# Tuning a nanobody against a Megasphaera WH2 domain-containing protein

A tryptophan, the only one in the target sequence, sits in a loop beside a glutamate-bearing helix, and the starting nanobody rests a phenylalanine against it. The target is a WH2 domain-containing protein from Megasphaera, possibly just one domain of it.

Target sequence: MSYRTVLALNFDAERLRLLKHVSLISKAAVRAVTEEEKDETVGKLLGLSEDEIKEIAALAQESEEGVAIPEDAKPVTKEAIVLCGFDRSAAGELLEAIKRGKLKHVPLKAMLTPNNISWTLRTVLYELNEEHEQFKKMGSK

Starting nanobody: QVQLQESGGGLVQAGGSLRLSCAASGNVFRFGVNGWYRQAPGKEREFVAAIGQLGNTLYADSVKGRFTISRDNAKNTVYLQMNSLKPEDTAVYYCASGNNRYWGQGTQVTVSS

All structures and outcomes here are inferred from a predictive model's assessment of the interface, and none is measured. Numbering is sequential along each chain, and every mutation is in the nanobody.

At the start, the nanobody's Phe31 lies against that tryptophan, Trp119, while its Val33, Phe47, Ala50 and Leu58 cover the target's Phe135 and Met138.

## 1. Positions 26 and 58

Mutating glycine 26 to glutamate and leucine 58 to glutamine is predicted to be advantageous. In CDR1, Glu26 only grazes the target's Ser63, where glycine had no stable contact. In CDR2, Gln58 lies against the target's Phe135 and Met138, as leucine did. These contacts do not explain the gain, and neither mutation can be credited alone. This variant becomes the current lead.

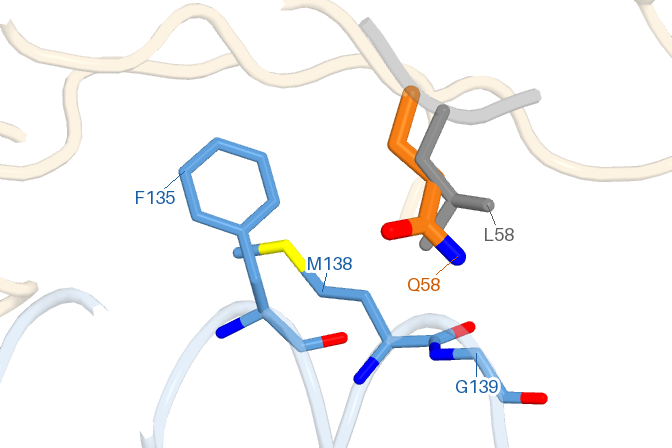
Leucine 58 to glutamine beside Phe135, Met138 and Gly139, with the old side chain gray, the new one orange and target residues blue. These views use one predicted model apiece and draw its polar contacts as dashes; some don't hold up in repeat predictions, and the text doesn't count them.

## 2. Position 30

With arginine 30 changed to serine, computed binding goes up. This CDR1 arginine leaned on the target's Asn115, whereas serine hydrogen-bonds to it. A short hydroxyl side chain may suit that amide better than a long, flexible cation. Ser30 is carried forward.

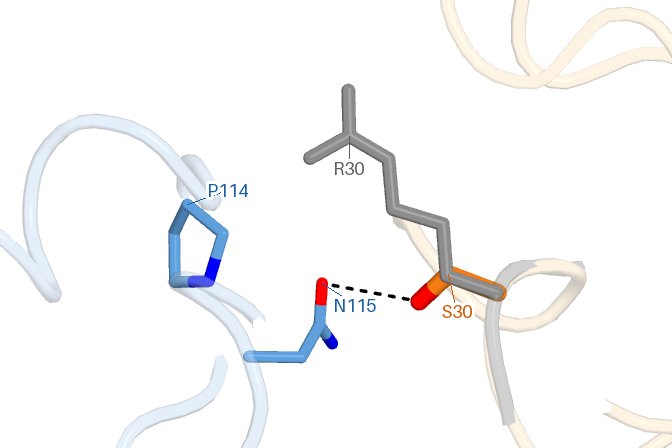
Arginine 30 to serine, with the target's Pro114 and Asn115.

## 3. Positions 32, 56 and 58

Changing glycine 32 to histidine, asparagine 56 to isoleucine and glutamine 58 to isoleucine is predicted to be severely damaging. The model cannot place this variant reliably. In the current lead, Gly32 and Asn56 both skim the target's Glu131, and Gln58 hydrogen-bonds to the backbone of its Met138. Crowding or the loss of that bond could contribute, but the causes cannot be separated.

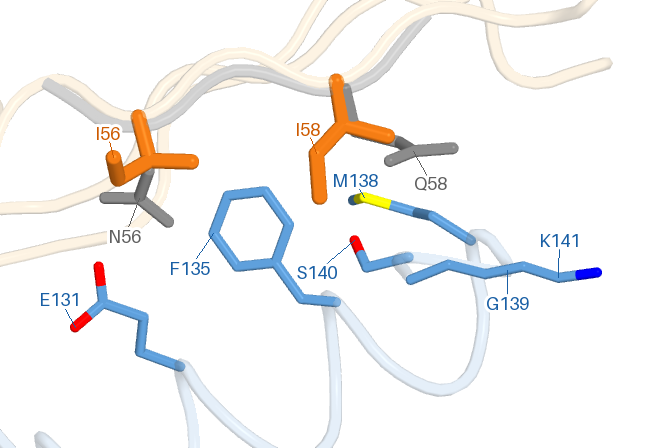
Isoleucine substitutions at 56 and 58, overlaid on the earlier pose near the target's Glu131, Phe135 and Met138.

## 4. Position 101

Arginine 101 to lysine makes the nanobody far less likely to bind, by the model. This CDR3 arginine rests on the target's Val67 and forms a salt bridge with its Glu127; with lysine, no dependable pose emerges. The charge is unchanged, so arginine's reach and broad guanidinium group may matter in this setting. Arginine stays in the current lead.

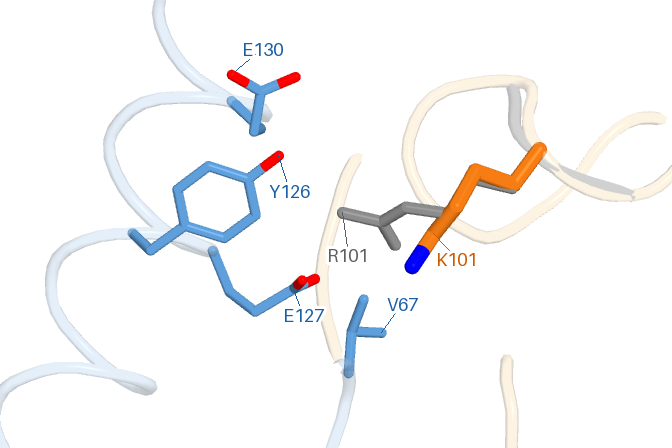
Arginine 101 to lysine, overlaid on the earlier pose near the target's Val67, Glu127 and Glu130.

## 5. Position 58

Returning glutamine 58 to leucine is predicted to be tolerated, with essentially no change. Leucine gives up the hydrogen bond to the target's Met138 backbone but still covers Phe135 and Met138. That bond therefore seems dispensable. The current lead keeps glutamine.

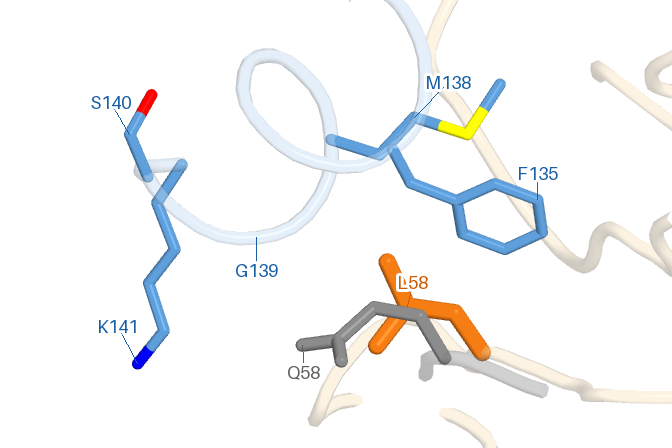
Glutamine 58 to leucine, beside the target's Phe135 and Met138.

## 6. Positions 32 and 100

When glycine 32 goes to arginine and asparagine 100 to lysine, computed binding falls sharply. No reliable pose remains. In the current lead, Asn100 of CDR3 hydrogen-bonds to the target's Gln134. Losing that bond may hurt, or position 32 may lack room for a large side chain, which would also fit variant 3. Neither mutation is kept.

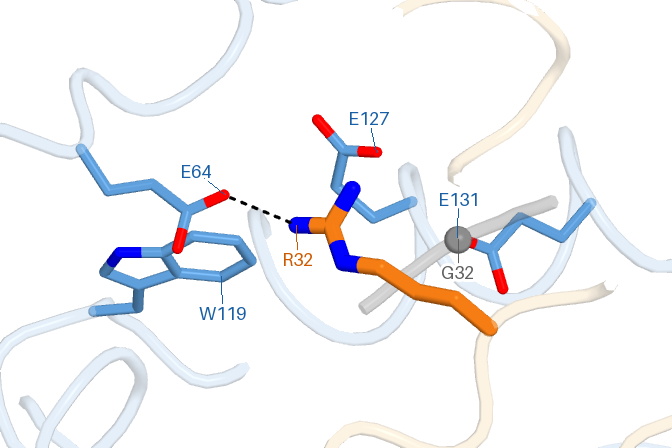
Glycine 32 to arginine, with the target's Glu64, Trp119, Glu127 and Glu131.

## 7. Positions 26, 98 and 101

Combining glutamate 26 to glycine, glycine 98 to histidine and arginine 101 to lysine makes binding more likely, by the model. Glu26 had no persistent partner, and glycine merely brushes the target's Glu62. In CDR3, His98 hydrogen-bonds to the target's Glu65 and Glu127, where glycine held nothing. Lys101 forms a salt bridge with Glu65, replacing arginine's bridge to Glu127.

The lysine that was predicted to be damaging alone thus fits here, perhaps because histidine now attends to Glu127. All three mutations pass into the current lead.

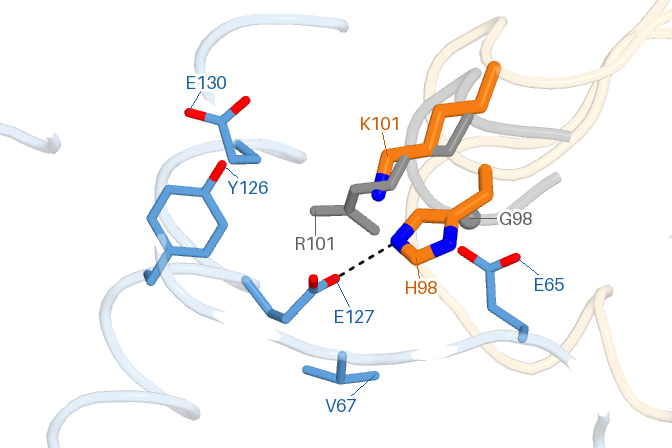
Arginine 101 to lysine and glycine 98 to histidine, with the target's Glu65, Val67 and Glu127.

## 8. Position 98

Reverting histidine 98 to glycine is predicted to be very damaging. The hydrogen bonds to the target's Glu65 and Glu127 disappear. This isolates the histidine's contribution: it appears to tie the acidic loop and the helix to CDR3, and it stays.

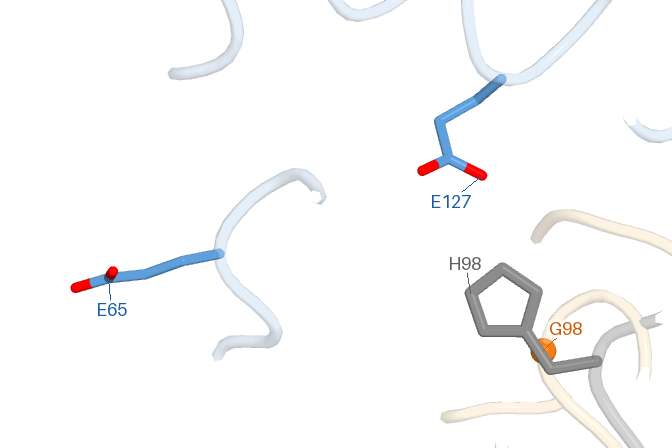
Histidine 98 to glycine, with the target's Glu65 and Glu127.

## 9. Position 33

Computed binding drops steeply with valine 33 mutated to asparagine. This CDR1 valine nestles against the target's Glu131, Gln134, Phe135 and Met138. Asparagine adds hydrogen bonds to Gln134 and the Glu131 backbone but loses Met138. The new bonds probably cannot repay the cost of putting an amide into a greasy patch, and valine is retained.

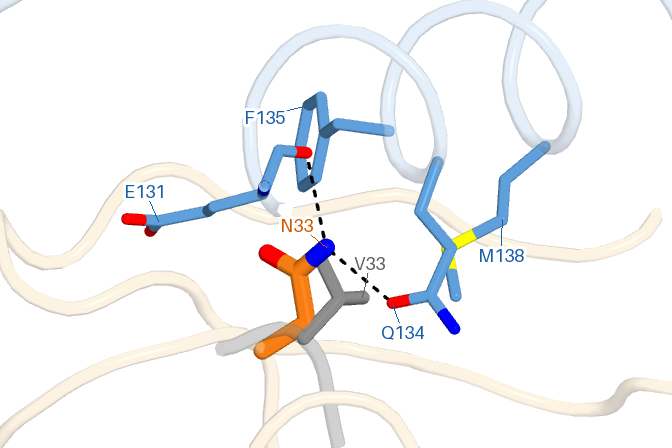
Valine 33 to asparagine, with the target's Glu131, Gln134, Phe135 and Met138.

## 10. Position 98

Histidine 98 to asparagine leaves the nanobody much less likely to bind, by the model. Although asparagine can donate hydrogen bonds, it makes no lasting contact with the target. Spanning the target's Glu65 and Glu127 seems to take the reach and geometry of the imidazole, so histidine remains.

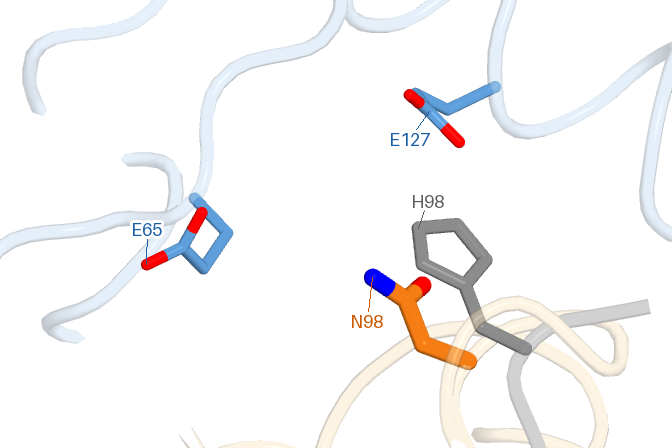
Histidine 98 to asparagine, with the target's Glu65 and Glu127.

## 11. Positions 30 and 56

Mutating serine 30 and asparagine 56 both to tyrosine sends computed binding down. Tyr30 presses on the target's Asn115, which serine now only grazes, and Tyr56 lies on its Phe135, as asparagine does in the current lead. The rings add bulk without new partners, though the contacts do not reveal which is responsible. Neither is adopted.

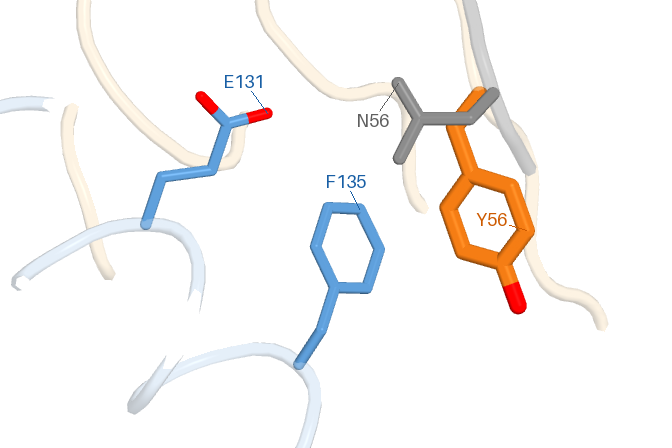
Asparagine 56 to tyrosine, with the target's Glu131 and Phe135.

## 12. Position 56

Asparagine 56 to serine is predicted to be strongly damaging. Asparagine sits against the target's Phe135, while the shorter serine scarcely reaches it. Lost coverage of the ring is a plausible cause, although the previous variant gives no sign that more bulk helps. Asn56 stays.

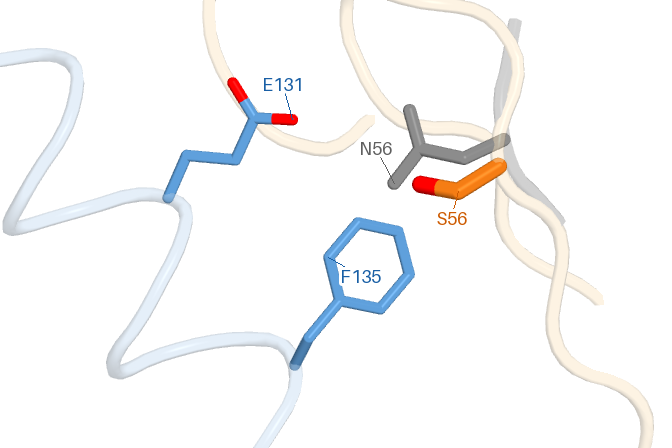
Asparagine 56 to serine, with the target's Glu131 and Phe135.

## 13. Positions 54 and 102

With leucine 54 changed to phenylalanine and tyrosine 102 to tryptophan, binding is far less likely, by the model. In CDR2, Phe54 keeps leucine's contacts with the target's Lys109, Ala110 and Met111 and reaches Leu95, but the backbone hydrogen bond to Arg88 is lost. In CDR3, Trp102 lies against the target's Glu64, giving up tyrosine's hydrogen bond to Glu65. Either loss could matter, and both mutations are dropped.

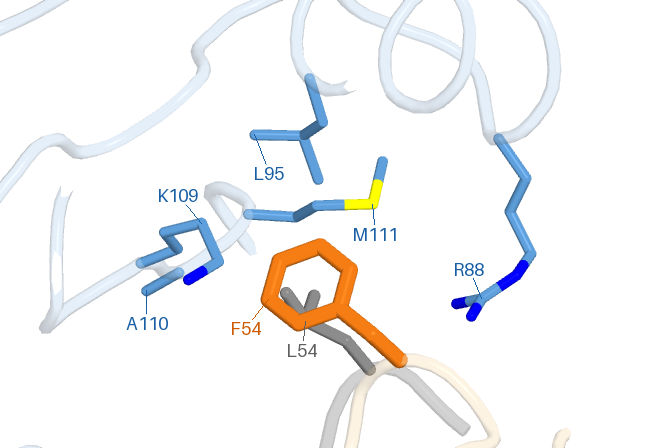
Leucine 54 to phenylalanine, with the target's Arg88, Leu95, Lys109, Ala110 and Met111.

## 14. Position 28

Valine 28 to asparagine brings computed binding down a long way. This CDR1 valine hardly touches the target's Glu65. Asparagine hydrogen-bonds to the target's Asn115, while the nanobody's Asn27 loses its own bond to that residue and its packing against Ser63. The mutation may displace a useful neighbour, and the current lead keeps valine.

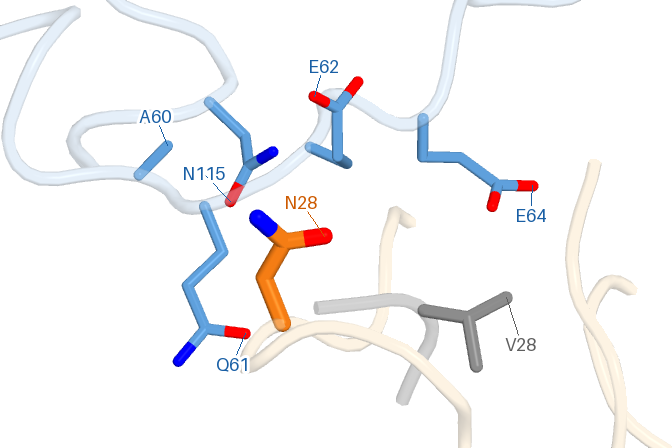
Valine 28 to asparagine near the target's Gln61, Glu64 and Asn115, with the old nanobody overlaid on the new pose.

## 15. Positions 27 and 31

Together, asparagine 27 to serine and phenylalanine 31 to valine are predicted to be highly damaging. Asn27 touches the target's Gln61 and hydrogen-bonds to its Ser63 and Asn115, whereas serine holds none of them. Phe31 covers the target's Val67, Asn115 and Trp119, but valine retains only Trp119. Both smaller side chains shed contacts, so neither can be blamed alone, and neither is kept.

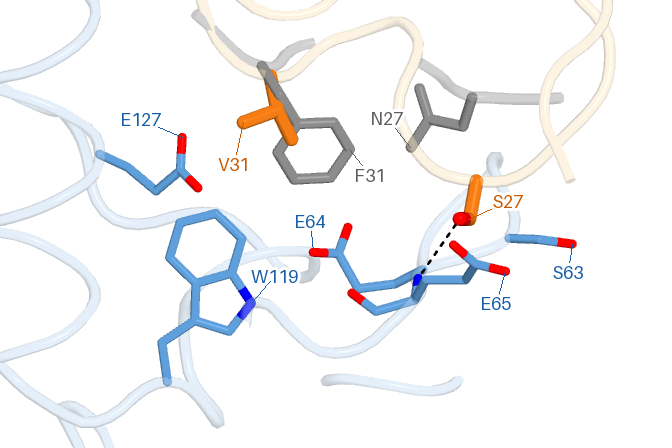
Asparagine 27 to serine and phenylalanine 31 to valine near the target's Ser63, Glu65 and Trp119, with the old nanobody overlaid on the new pose.

## The resulting design

The best design overall is variant 7, which differs from the start by Ser30, Gln58, His98 and Lys101. It is far more likely to bind than the starting nanobody, by the model, and its interface is predicted with confidence.

Final nanobody: QVQLQESGGGLVQAGGSLRLSCAASGNVFSFGVNGWYRQAPGKEREFVAAIGQLGNTQYADSVKGRFTISRDNAKNTVYLQMNSLKPEDTAVYYCASHNNKYWGQGTQVTVSS

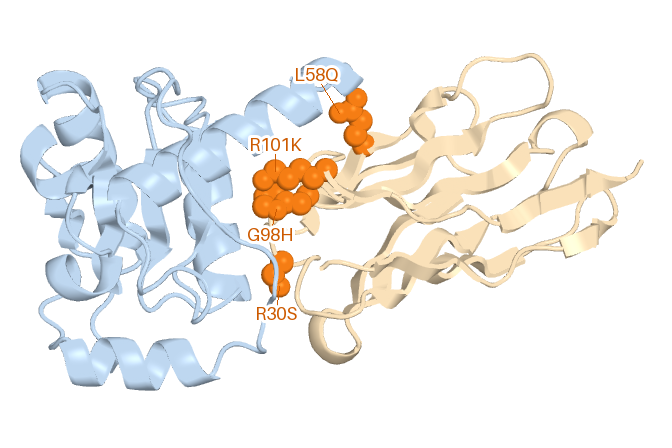
The whole final complex, with the target pale blue, the nanobody pale orange and side chains that differ from the start as orange spheres.

## What this target wants

At the target's Glu65 and Glu127, the predictions favor a histidine at nanobody position 98 that bonds to both, with Lys101 and Tyr102 also engaging Glu65. Over the target's Phe135 and Met138, they favor a compact hydrophobic valine at 33, asparagine at 56, and either glutamine or leucine at 58.

Elsewhere, the favored design has Phe31 on the target's Trp119, Asn27 bonding to its Ser63 and Asn115, a small serine at 30, and Leu54 against the strand from Lys109 to Met111.

The predictions argue against asparagine at 28 or 33, serine at 56, glycine or asparagine at 98, and lysine at 101 without His98. Large residues at 32, bigger rings at 54 and 102, and smaller side chains at 27 and 31 are also suspect, though these appear only in combinations.